# Designing a nanobody against a Bacteroidales acyltransferase

The target was an acyltransferase from Bacteroidales.

Target sequence: MKIVNRLKKNITIRGLYSLWREYFGLKRKQFGYVGERVVMIPPLNIDNPANVYLYGLNKIEHCTISASIAKFVMKYGAGSAEGLSVHTGNHMRVPGKYYRSIANDDKLNSGQNFDLDVIVEEDVWLGCNVTLLAGVTIGRSSTVAAGAVVTKSLPPYCICGGVPAKPIKFYWTIDQILEHEEKLYPLEERYTRQQLEEIFSRWEKK

Starting nanobody, numbered sequentially along the chain: QVQLVESGGGLVQPGRSLRLSCAASGYSFIANDMAWYRQAPGKQRELVASITSDGSTNYADSVKGRFTISRDNGKNTVYLQMNSLKPEDTAVYYCNVFFLPYWGQGTQVTVSS

The predicted pose of the binder on its target:
């Protein structure tokens, strides 16, 4: 017993074990869902893989995903370059208390949602070192430029970027989007022309 | 999965008021824009009102001054207050997370004398 405990205290042995766990410590069965053709490139820093849902044809690489209470969802065909940072939680502020003094149970009992799902819709491309904050949805087939910090949801079929991230340009015409939609999605999951016209109208004035 | 549940519809006389509610699950309100649409029999679904995550609103010309969209981020609920209702407001009303192609079952509003 003392010999085994002495080995566990050895910094080199603990260092090798920690490195091994970082590369092999996450198994697919620990995730909320992992579909077909999902590529995961270590190191992966995921605090609660049970809240991470990768629908299929996804890539995550050298990432940090903080999803202790709310979920992170990547839908089919969405992928990220290295350095993705996802944070589904916020800290509660209470006058007269330091934020680190507020427990997770207090957050759950407040009547407000401080832990909010982060959803990456189908066919989204996330550039390297993108940060996704609590509650955001990245619209279908959008591209998020490298280094962006996403604080609000972003429209579909759009190139977006910056800090905070904003829509920059729709990269297809509505007709091209509708053709793409017809080839990939069942009727009940497609954008309509009217929806796309309203989305474009909202963002063209920028 | 995103689920959108509309409620508050009914049969009312012209000139009366209704308040519609929409609760969304599997999707957060605080970072997202919300919208109300309606679809009358034989017509295309049309945007009625929208509200941004910051609280900015937009309305169709046909409802300006009569309808008010609002949101309660604490309850993850968006509302449509409909005043001075007219027979032409008769439709199924749908809420929608503005950038998503998913729809609920809607709630029927019928304005008839």
């Amino acid at each position: 017993m003392k010999i085994v405990n002495r080995l566990k205290k050895n910094i080199t042995i603990r260092g090798l074990y920690s490195l091994w766990r970082e590369y092999f410590g996450l198994k697919r069965k620990q995730f909320g869902y992992v579909g077909e053709r999902v590529v995961m490139i270590p190191p992966l820093n995921i605090d609660n893989p049970a809240n991470v849902y990768l629908y299929g044809l996804n890539k995550i690489e050298h990432c940090t995903i903080s999803a202790s209470i709310a979920k992170f969802v990547m839908k089919y065909g969405a992928g990220s370059a290295e350095g993705l940072s996802v944070h589904t939680g916020n800290h509660m502020r209470v006058p007269g208390k330091y934020y680190r003094s507020i427990a997770n149970d207090d957050k759950l009992n407040s009547g407000q949602n401080f832990d909010l799902d982060v959803i990456v819709e189908e066919d989204v491309w996330l550039g390297c070192n993108v940060t996704l904050l609590a509650g955001v949805t990245i619209g279908r087939s959008s591209t998020v430029a490298a280094g962006a910090v996403v604080t609000k949801s972003l429209p579909p079929y759009c190139i977006c970027g910056g800090v905070p991230a904003k829509p920059i340009k729709f990269y297809w015409t509505i007709d091209q989007i509708l053709e793409h939609e017809e080839k990939l999605y069942p009727l009940e999951e497609r954008y309509t022309r009217q929806q796309l016209e309203e989305i474009f109208s909202r963002w063209e004035k920028k | 999965q995103v689920q959108l549940v509309e409620s508050g519809g009914g049969l009312v006389q012209p000139g009366r008021s209704l308040r519609l509610s929409c609760a969304a699950s599997g999707y957060s309100f605080i970072a997202n824009d919300m919208a109300w649409y309606r679809q009358a029999p034989g017509k295309q679904r049309e945007l009625v009102a929208s509200i941004t995550s910051d609280g900015s609103t937009n309305y169709a010309d046909s409802v300006k001054g009569r309808f008010t969209i609002s949101r309660d981020n604490g309850k993850n609920t968006v509302y449509l207050q409909m005043n001075s209702l007219k027979p032409e407001d008769t439709a199924v009303y749908y809420c929608n997370v503005f950038f998503l192609p998913y729809w609920g079952q809607g709630t029927q509003v019928t304005v008839s004398s």

All structures and binding effects described here were predicted by computation, and none was measured in an experiment.

## CDR3 against the target helix around R202

The first mutant carried F98I in the binder's CDR3, and its predicted binding was stronger than that of the starting design. F98 had rested against target E198 and R202, whereas isoleucine kept only R202. In CDR1, Y27 lost target T137, S28 lost target L116, and A31 lost a main-chain hydrogen bond with target S153. These losses do not explain the gain, though a compact aliphatic group may fit beside the helix more easily than a ring. This mutant became the current lead.

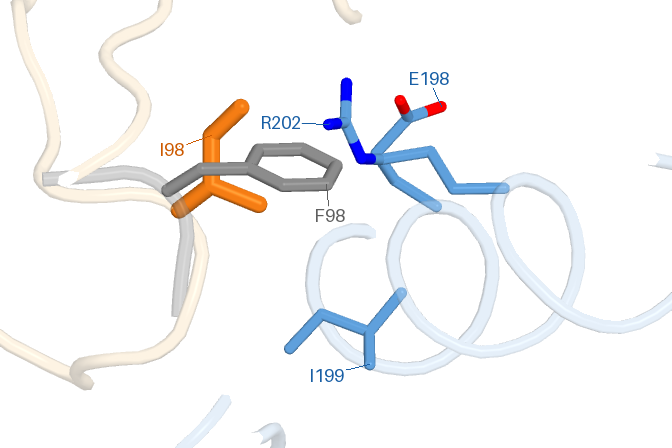
F98I beside target E198, I199 and R202, with the old side chain in gray, the new one in orange and target residues in blue. Here and below, any dashes link polar atoms that lie close in one sampled model; the description keeps to bonds found in a majority of the models.

One position along, F99D made predicted affinity far lower. In the current lead, F99 lay against target S153, L154, P155, P156 and I199, and its backbone hydrogen-bonded to target Y191. With aspartate there, the nanobody could not be placed reliably on the target. A carboxylate probably gives up too much solvation on such a largely nonpolar patch, and the swap was dropped.

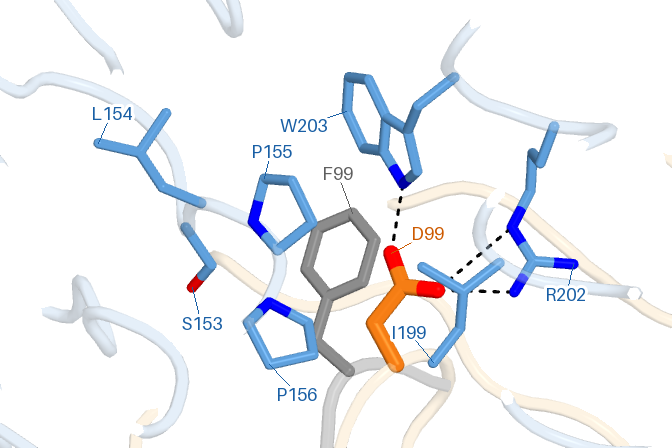
F99D with target S153, L154, P155, P156 and I199.

With F99W at the same site, the modelled interface deteriorated. Tryptophan kept target P155 and I199 and reached P167, R202 and W203, but the backbone bond to target Y191 disappeared and the nanobody shifted. Binder S28 regained target L116, while the salt bridge from binder D33 to target R202 broke, and binder L47 and L100 left target E198 and E121, respectively. The larger ring seemed to fit only by unseating other parts of the binder, so F99 stayed.

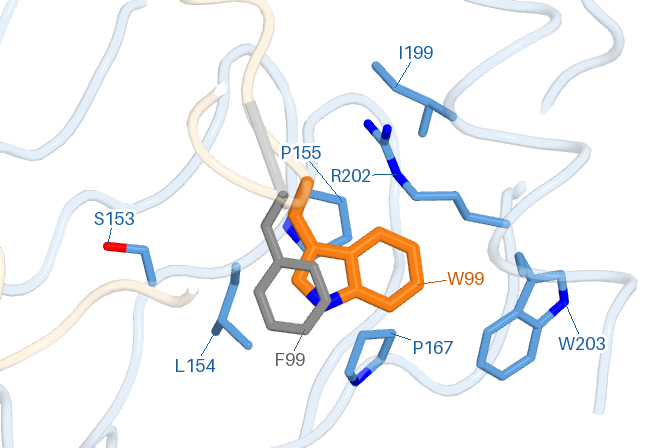
F99W, with the old binder laid onto the new pose, near target P155, P167, I199, R202 and W203.

## CDR1 beside target G135 and I119

Predicted affinity increased with the CDR1 swap A31S. Like alanine, serine sat against target G135 and made a backbone hydrogen bond to target S153, so the contacts offered no clear reason. One possibility is that a small hydroxyl suits the exposed main chain around a glycine, adding polarity with little bulk. S31 was carried forward.

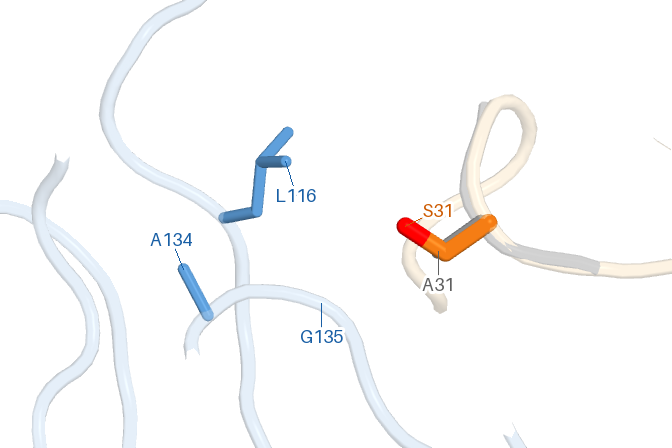
A31S next to target L116, A134 and G135.

The next mutant paired G26L with M34V, both in CDR1, and was predicted to stabilize the complex. Glycine had only grazed I119, on a target strand, while leucine settled against it. Neighbouring binder Y27 also gained contact with I119 and hydrogen bonds to target K75 and E121, although framework Q44 lost its bond to target Q194. Position 34 had no lasting contact with the target before or after. Covering the hydrophobic I119 is a plausible source of the gain, but the swaps came together and neither can take sole credit. Both entered the current lead.

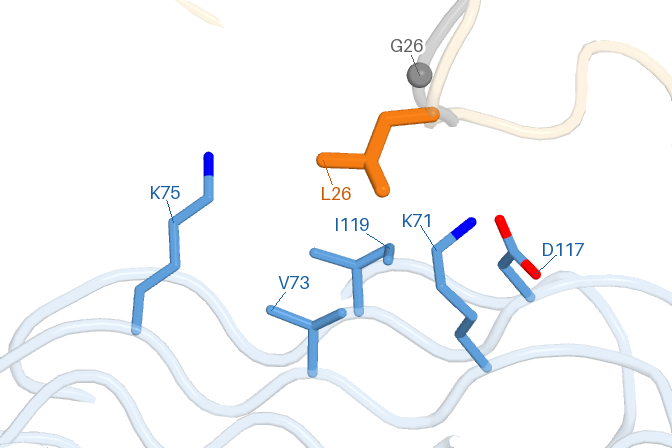
G26L with target V73, K75, D117 and I119.

Back at position 31, S31L gave weaker predicted binding. Leucine still touched target G135 and kept a backbone hydrogen bond to target S153, but lost the bond between the two main chains that S31 made with S153 in the current lead. That bond had come and gone in earlier designs, so it may not be the whole story. The bulkier side chain probably fitted less well where the loop runs close to the target, and serine was retained.

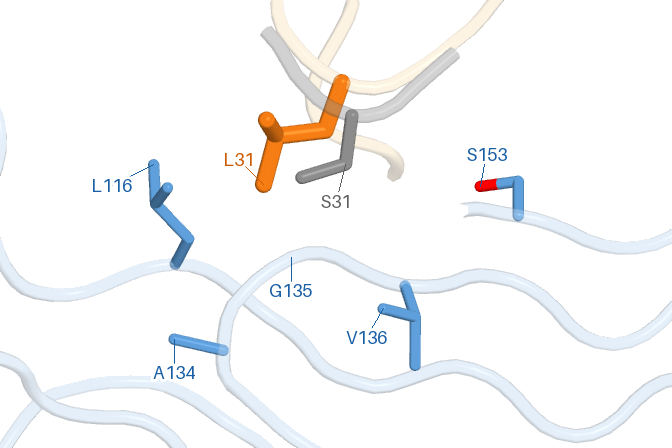
S31L among target A134, G135, V136 and S153.

## The loops around target K75, I119 and E121

The CDR3 swap Y102N left predicted affinity about the same. Tyrosine had hydrogen-bonded to target K75, E121 and E122 and leaned on E189. Asparagine made no persistent contact, although the backbone of binder P101 picked up a hydrogen bond to target Q195. Either that bond compensated, or the tyrosine's polar contacts were worth little, as often happens when water competes for the same groups. The current lead kept Y102.

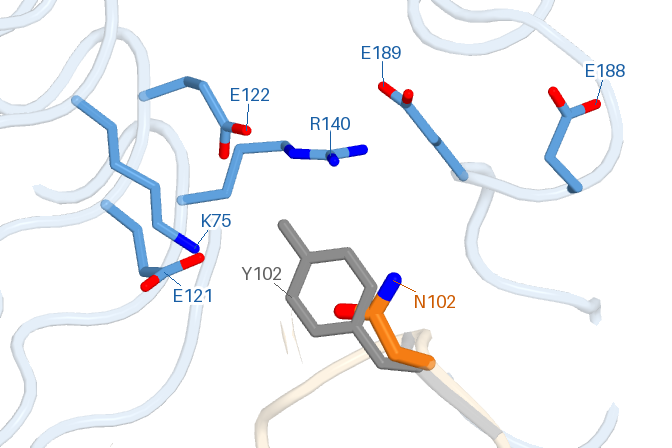
Y102N near target K75, E121, E122 and E189.

In CDR1, Y27Q lowered predicted affinity. Y27 had hydrogen-bonded to target K75 and E121 while lying against I119, E121 and T137, and glutamine held on to I119 alone. New contacts from binder S31 to target V136 and from binder F99 to target W203 did not make up the difference. Glutamine can form hydrogen bonds too, but it probably lacked the reach and flat surface that let tyrosine bond and pack at once. The swap was not kept.

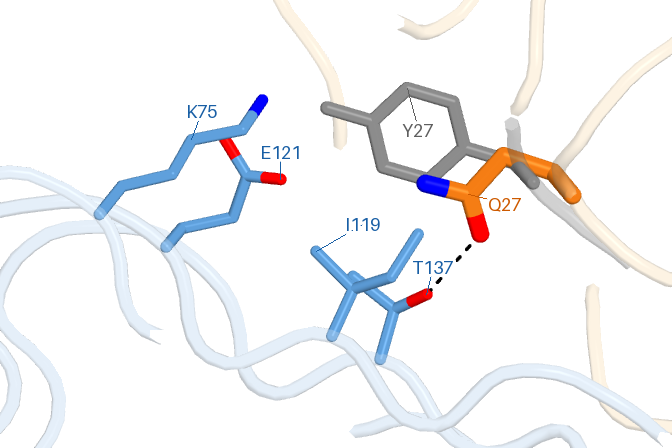
Y27Q with target K75, I119, E121 and T137.

Next door, L26V made no appreciable difference to predicted binding. Leucine had been seated on target I119, whereas the shorter valine only brushed it and target D117. Close packing by this side chain therefore appeared dispensable, which is a reason for caution in attributing the earlier gain to the leucine contact. L26 remained in the current lead.

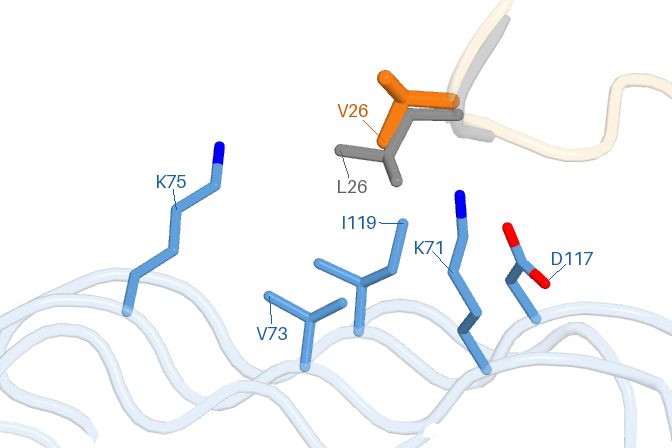
L26V beside target V73, D117 and I119.

Combining L26A in CDR1 with I98A in CDR3 was predicted to destabilize the complex. A26 made only glancing contact with target D117 and I119, and A98 scarcely reached target R202, where isoleucine had rested. Binder I30 also lost target L116, while binder F99 gained target W203. Trimming both side chains probably removed too much nonpolar surface, though the cost cannot be divided between them. Neither swap was carried forward.

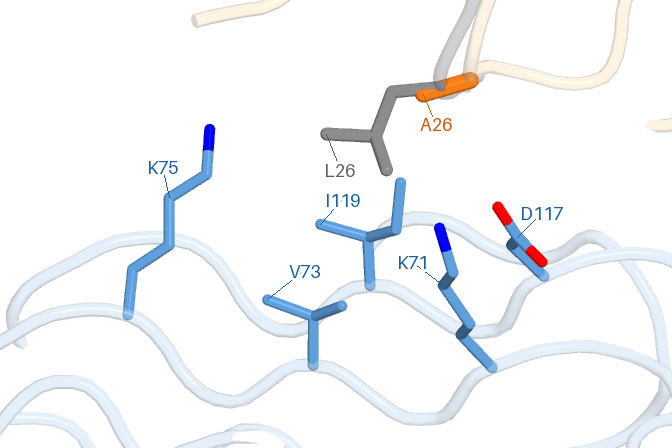
L26A beside target V73, D117 and I119.

## CDR3 along target E189 and Y191

When P101L was introduced into CDR3, predicted affinity decreased sharply. Proline had nestled against target E189 and Y191, and the leucine mutant had no dependable binding arrangement from which to read new contacts. Proline restricts the backbone as well as providing a compact surface, so the swap may have disturbed the shape of the whole loop. P101 stayed.

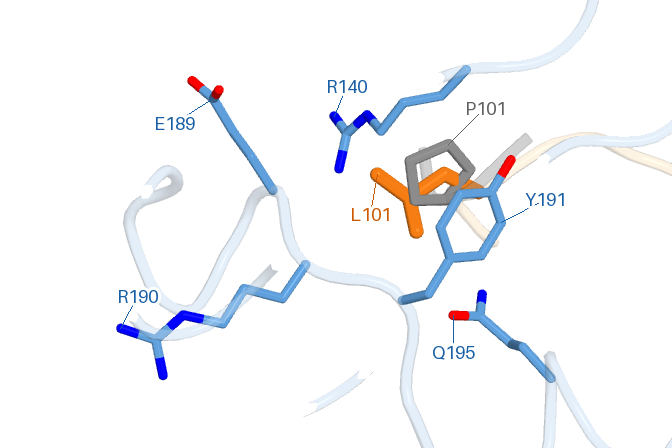
P101L with target R140, E189, R190 and Y191.

Another CDR3 mutant joined F99L with Y102G, and the modelled interface improved. L99 kept the backbone hydrogen bond to target Y191, but lay against target T137 instead of the phenylalanine's patch of S153 to P156 and I199. G102 gave up the tyrosine's hydrogen bonds and only skimmed target E188, R190 and Q195. Elsewhere, binder L26 gained target D117 and binder I98 gained target E198.

Smaller residues may have allowed the loop to settle more comfortably. The neutral Y102N mutant had already suggested that this tyrosine was expendable, but neither new swap was tested alone, so the credit belongs to the pair. This mutant became the current lead.

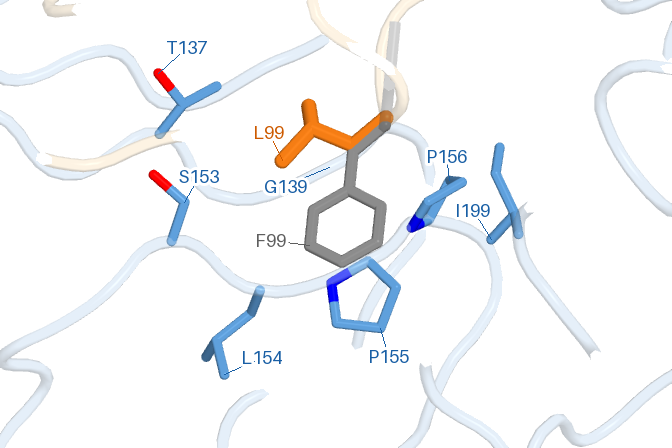
F99L near target T137, S153, L154, P155, P156 and I199.

## Target L116, R202 and the nearby acidic surfaces

The CDR1 pair S28W and D33F made predicted binding much weaker. W28 kept the serine's contact with target L116 and added N113, while F33 kept the aspartate's contact with target W203 and added R202. Binder L99 also gained target P155. However, binder L26 lost target D117, framework Y37 lost target E198, and binder I98 lost target R202. The large rings may have made their own contacts at the expense of better-placed ones, and removing a negative charge near R202 could also have mattered. Both swaps were discarded.

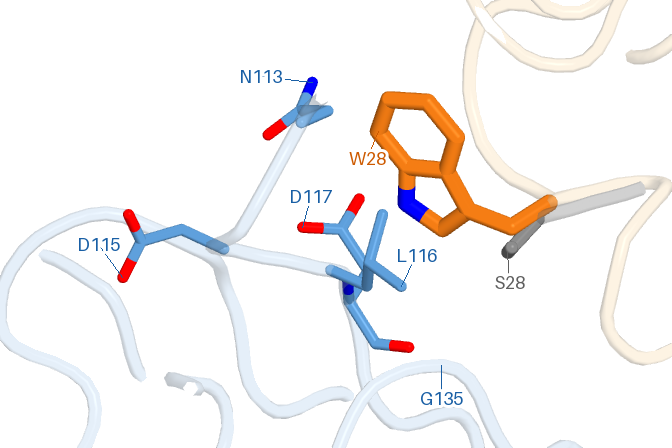
S28W with target N113, D115, L116 and D117.

With S50E in CDR2 and P101E in CDR3, the modelled interface deteriorated badly. E50 turned the serine's hydrogen bond to target R202 into a salt bridge, but sat close to target E198. E101 kept the proline's contacts with target E189, R190 and Y191 and formed a salt bridge with target R140, yet it also approached target E121 and E122. The backbone of binder G102 gained a bond to target Q195.

Each new salt bridge thus came with a like charge nearby. Repulsion, perhaps together with the loss of proline's rigidity, probably outweighed the attraction, and the current lead was unchanged.

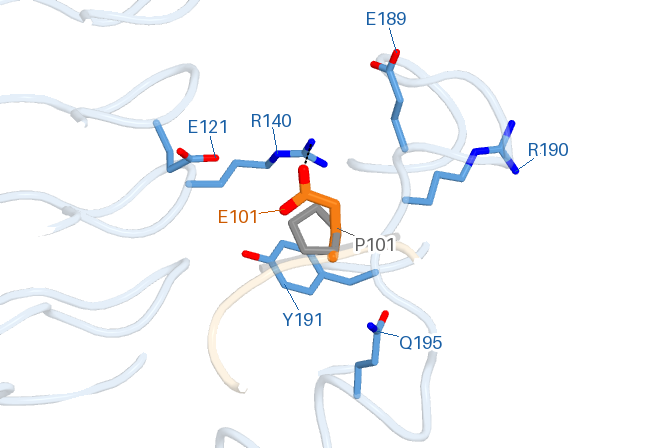
P101E among target E121, R140, E189, R190 and Y191.

## CDR1 over target L116 to E121

Y27Q was tried again, now alongside L99 and G102, and predicted affinity decreased. Glutamine lost the tyrosine's hydrogen bonds to target K75 and E121 along with its packing, and made only faint contact with target L116, D117 and I119. Binder L26, S28 and Y37 also came away from target D117, L116 and E198, respectively. The same outcome in two backgrounds supported the idea that Y27 anchors this loop, and it was retained.

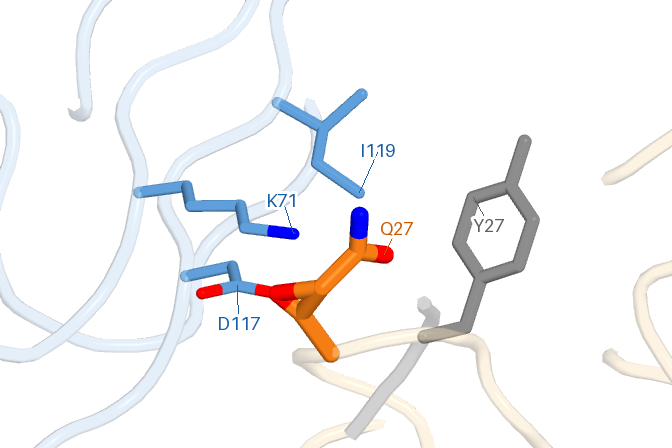
Y27Q, with the old binder laid onto the new pose, near target K71, D117 and I119.

Predicted affinity was essentially unchanged by I30M in CDR1. Methionine rested on target L116 just as isoleucine had, although binder L26 lost its contact with target D117. This spot seemed to accept either a branched or a flexible hydrophobic side chain. The current lead kept I30.

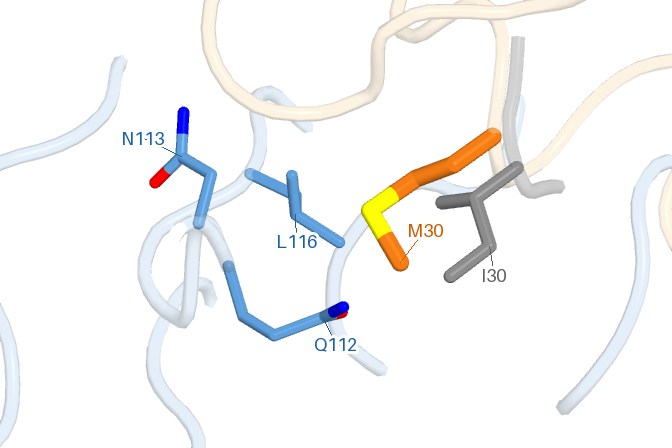
I30M next to target Q112, N113 and L116.

## CDR3 between target E121 and Q195

The CDR3 swaps L100R and G102Y together were predicted to destabilize the complex severely. L100 had lain against target E121 with its backbone hydrogen-bonded to target Q195, while G102 had hardly engaged the target. No trustworthy placement emerged for the mutant, so contacts cannot explain the result. Arginine might look attractive near glutamates, but its length and solvation may not have suited this position. Tyrosine had been tolerated at 102 earlier, though only with F99, so the blame cannot be assigned to arginine alone. Neither swap was kept.

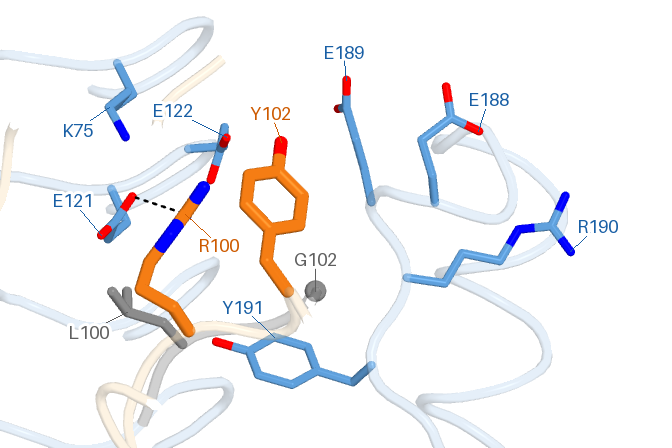
L100R and G102Y with target K75, E121, E122, E188, E189, R190 and Y191.

## The whole interface

The best design overall came from the F99L and Y102G mutant, and differed from the start by G26L, A31S, M34V, F98I, F99L and Y102G. Its predicted binding was far stronger than that of the starting nanobody, and its interface was modelled with confidence.

Final sequence: QVQLVESGGGLVQPGRSLRLSCAASLYSFISNDVAWYRQAPGKQRELVASITSDGSTNYADSVKGRFTISRDNGKNTVYLQMNSLKPEDTAVYYCNVILLPGWGQGTQVTVSS

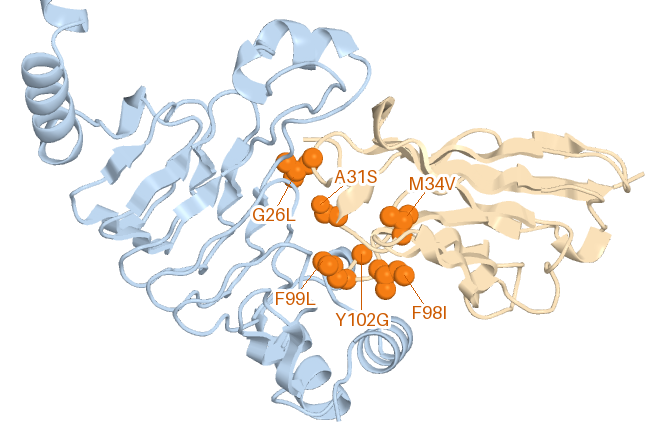
The whole final complex, with the target in pale blue, the binder in pale orange and side chains that differ from the start as orange spheres.

In CDR1, the predictions favored tyrosine at 27, where it covered target I119 and T137 and hydrogen-bonded to target K75 and E121. They also favored a small polar residue at 31, and in the final model S31 hydrogen-bonded to the backbone of target G135. Positions 26 and 30, facing target I119 and L116, were more forgiving: leucine or valine served at 26, and isoleucine or methionine at 30.

In CDR3, the predictions favored medium-sized aliphatic residues followed by proline. I98 lay against target E198, R202 and W203, the backbones of L99 and L100 bonded to target Y191 and Q195, and P101 rested on target E189 to Y191. Position 102 needed no side chain when paired with L99. Around these loops, the final model had polar links from binder N32, Y37, S50 and D54 to target S153, E198, R202 and K152, respectively, though none was tested by a single swap.

The predictions argued against aspartate or tryptophan at binder position 99, leucine at 31 or 101, and glutamine at 27. As pairs, they also disfavored alanines at 26 and 98, large aromatics at 28 and 33, glutamates at 50 and 101, and arginine at 100 with tyrosine at 102. Overall, they favored moderately sized nonpolar side chains and well-placed hydrogen bonds over extra aromatic bulk or new charges on this target's mixed acidic and basic surface.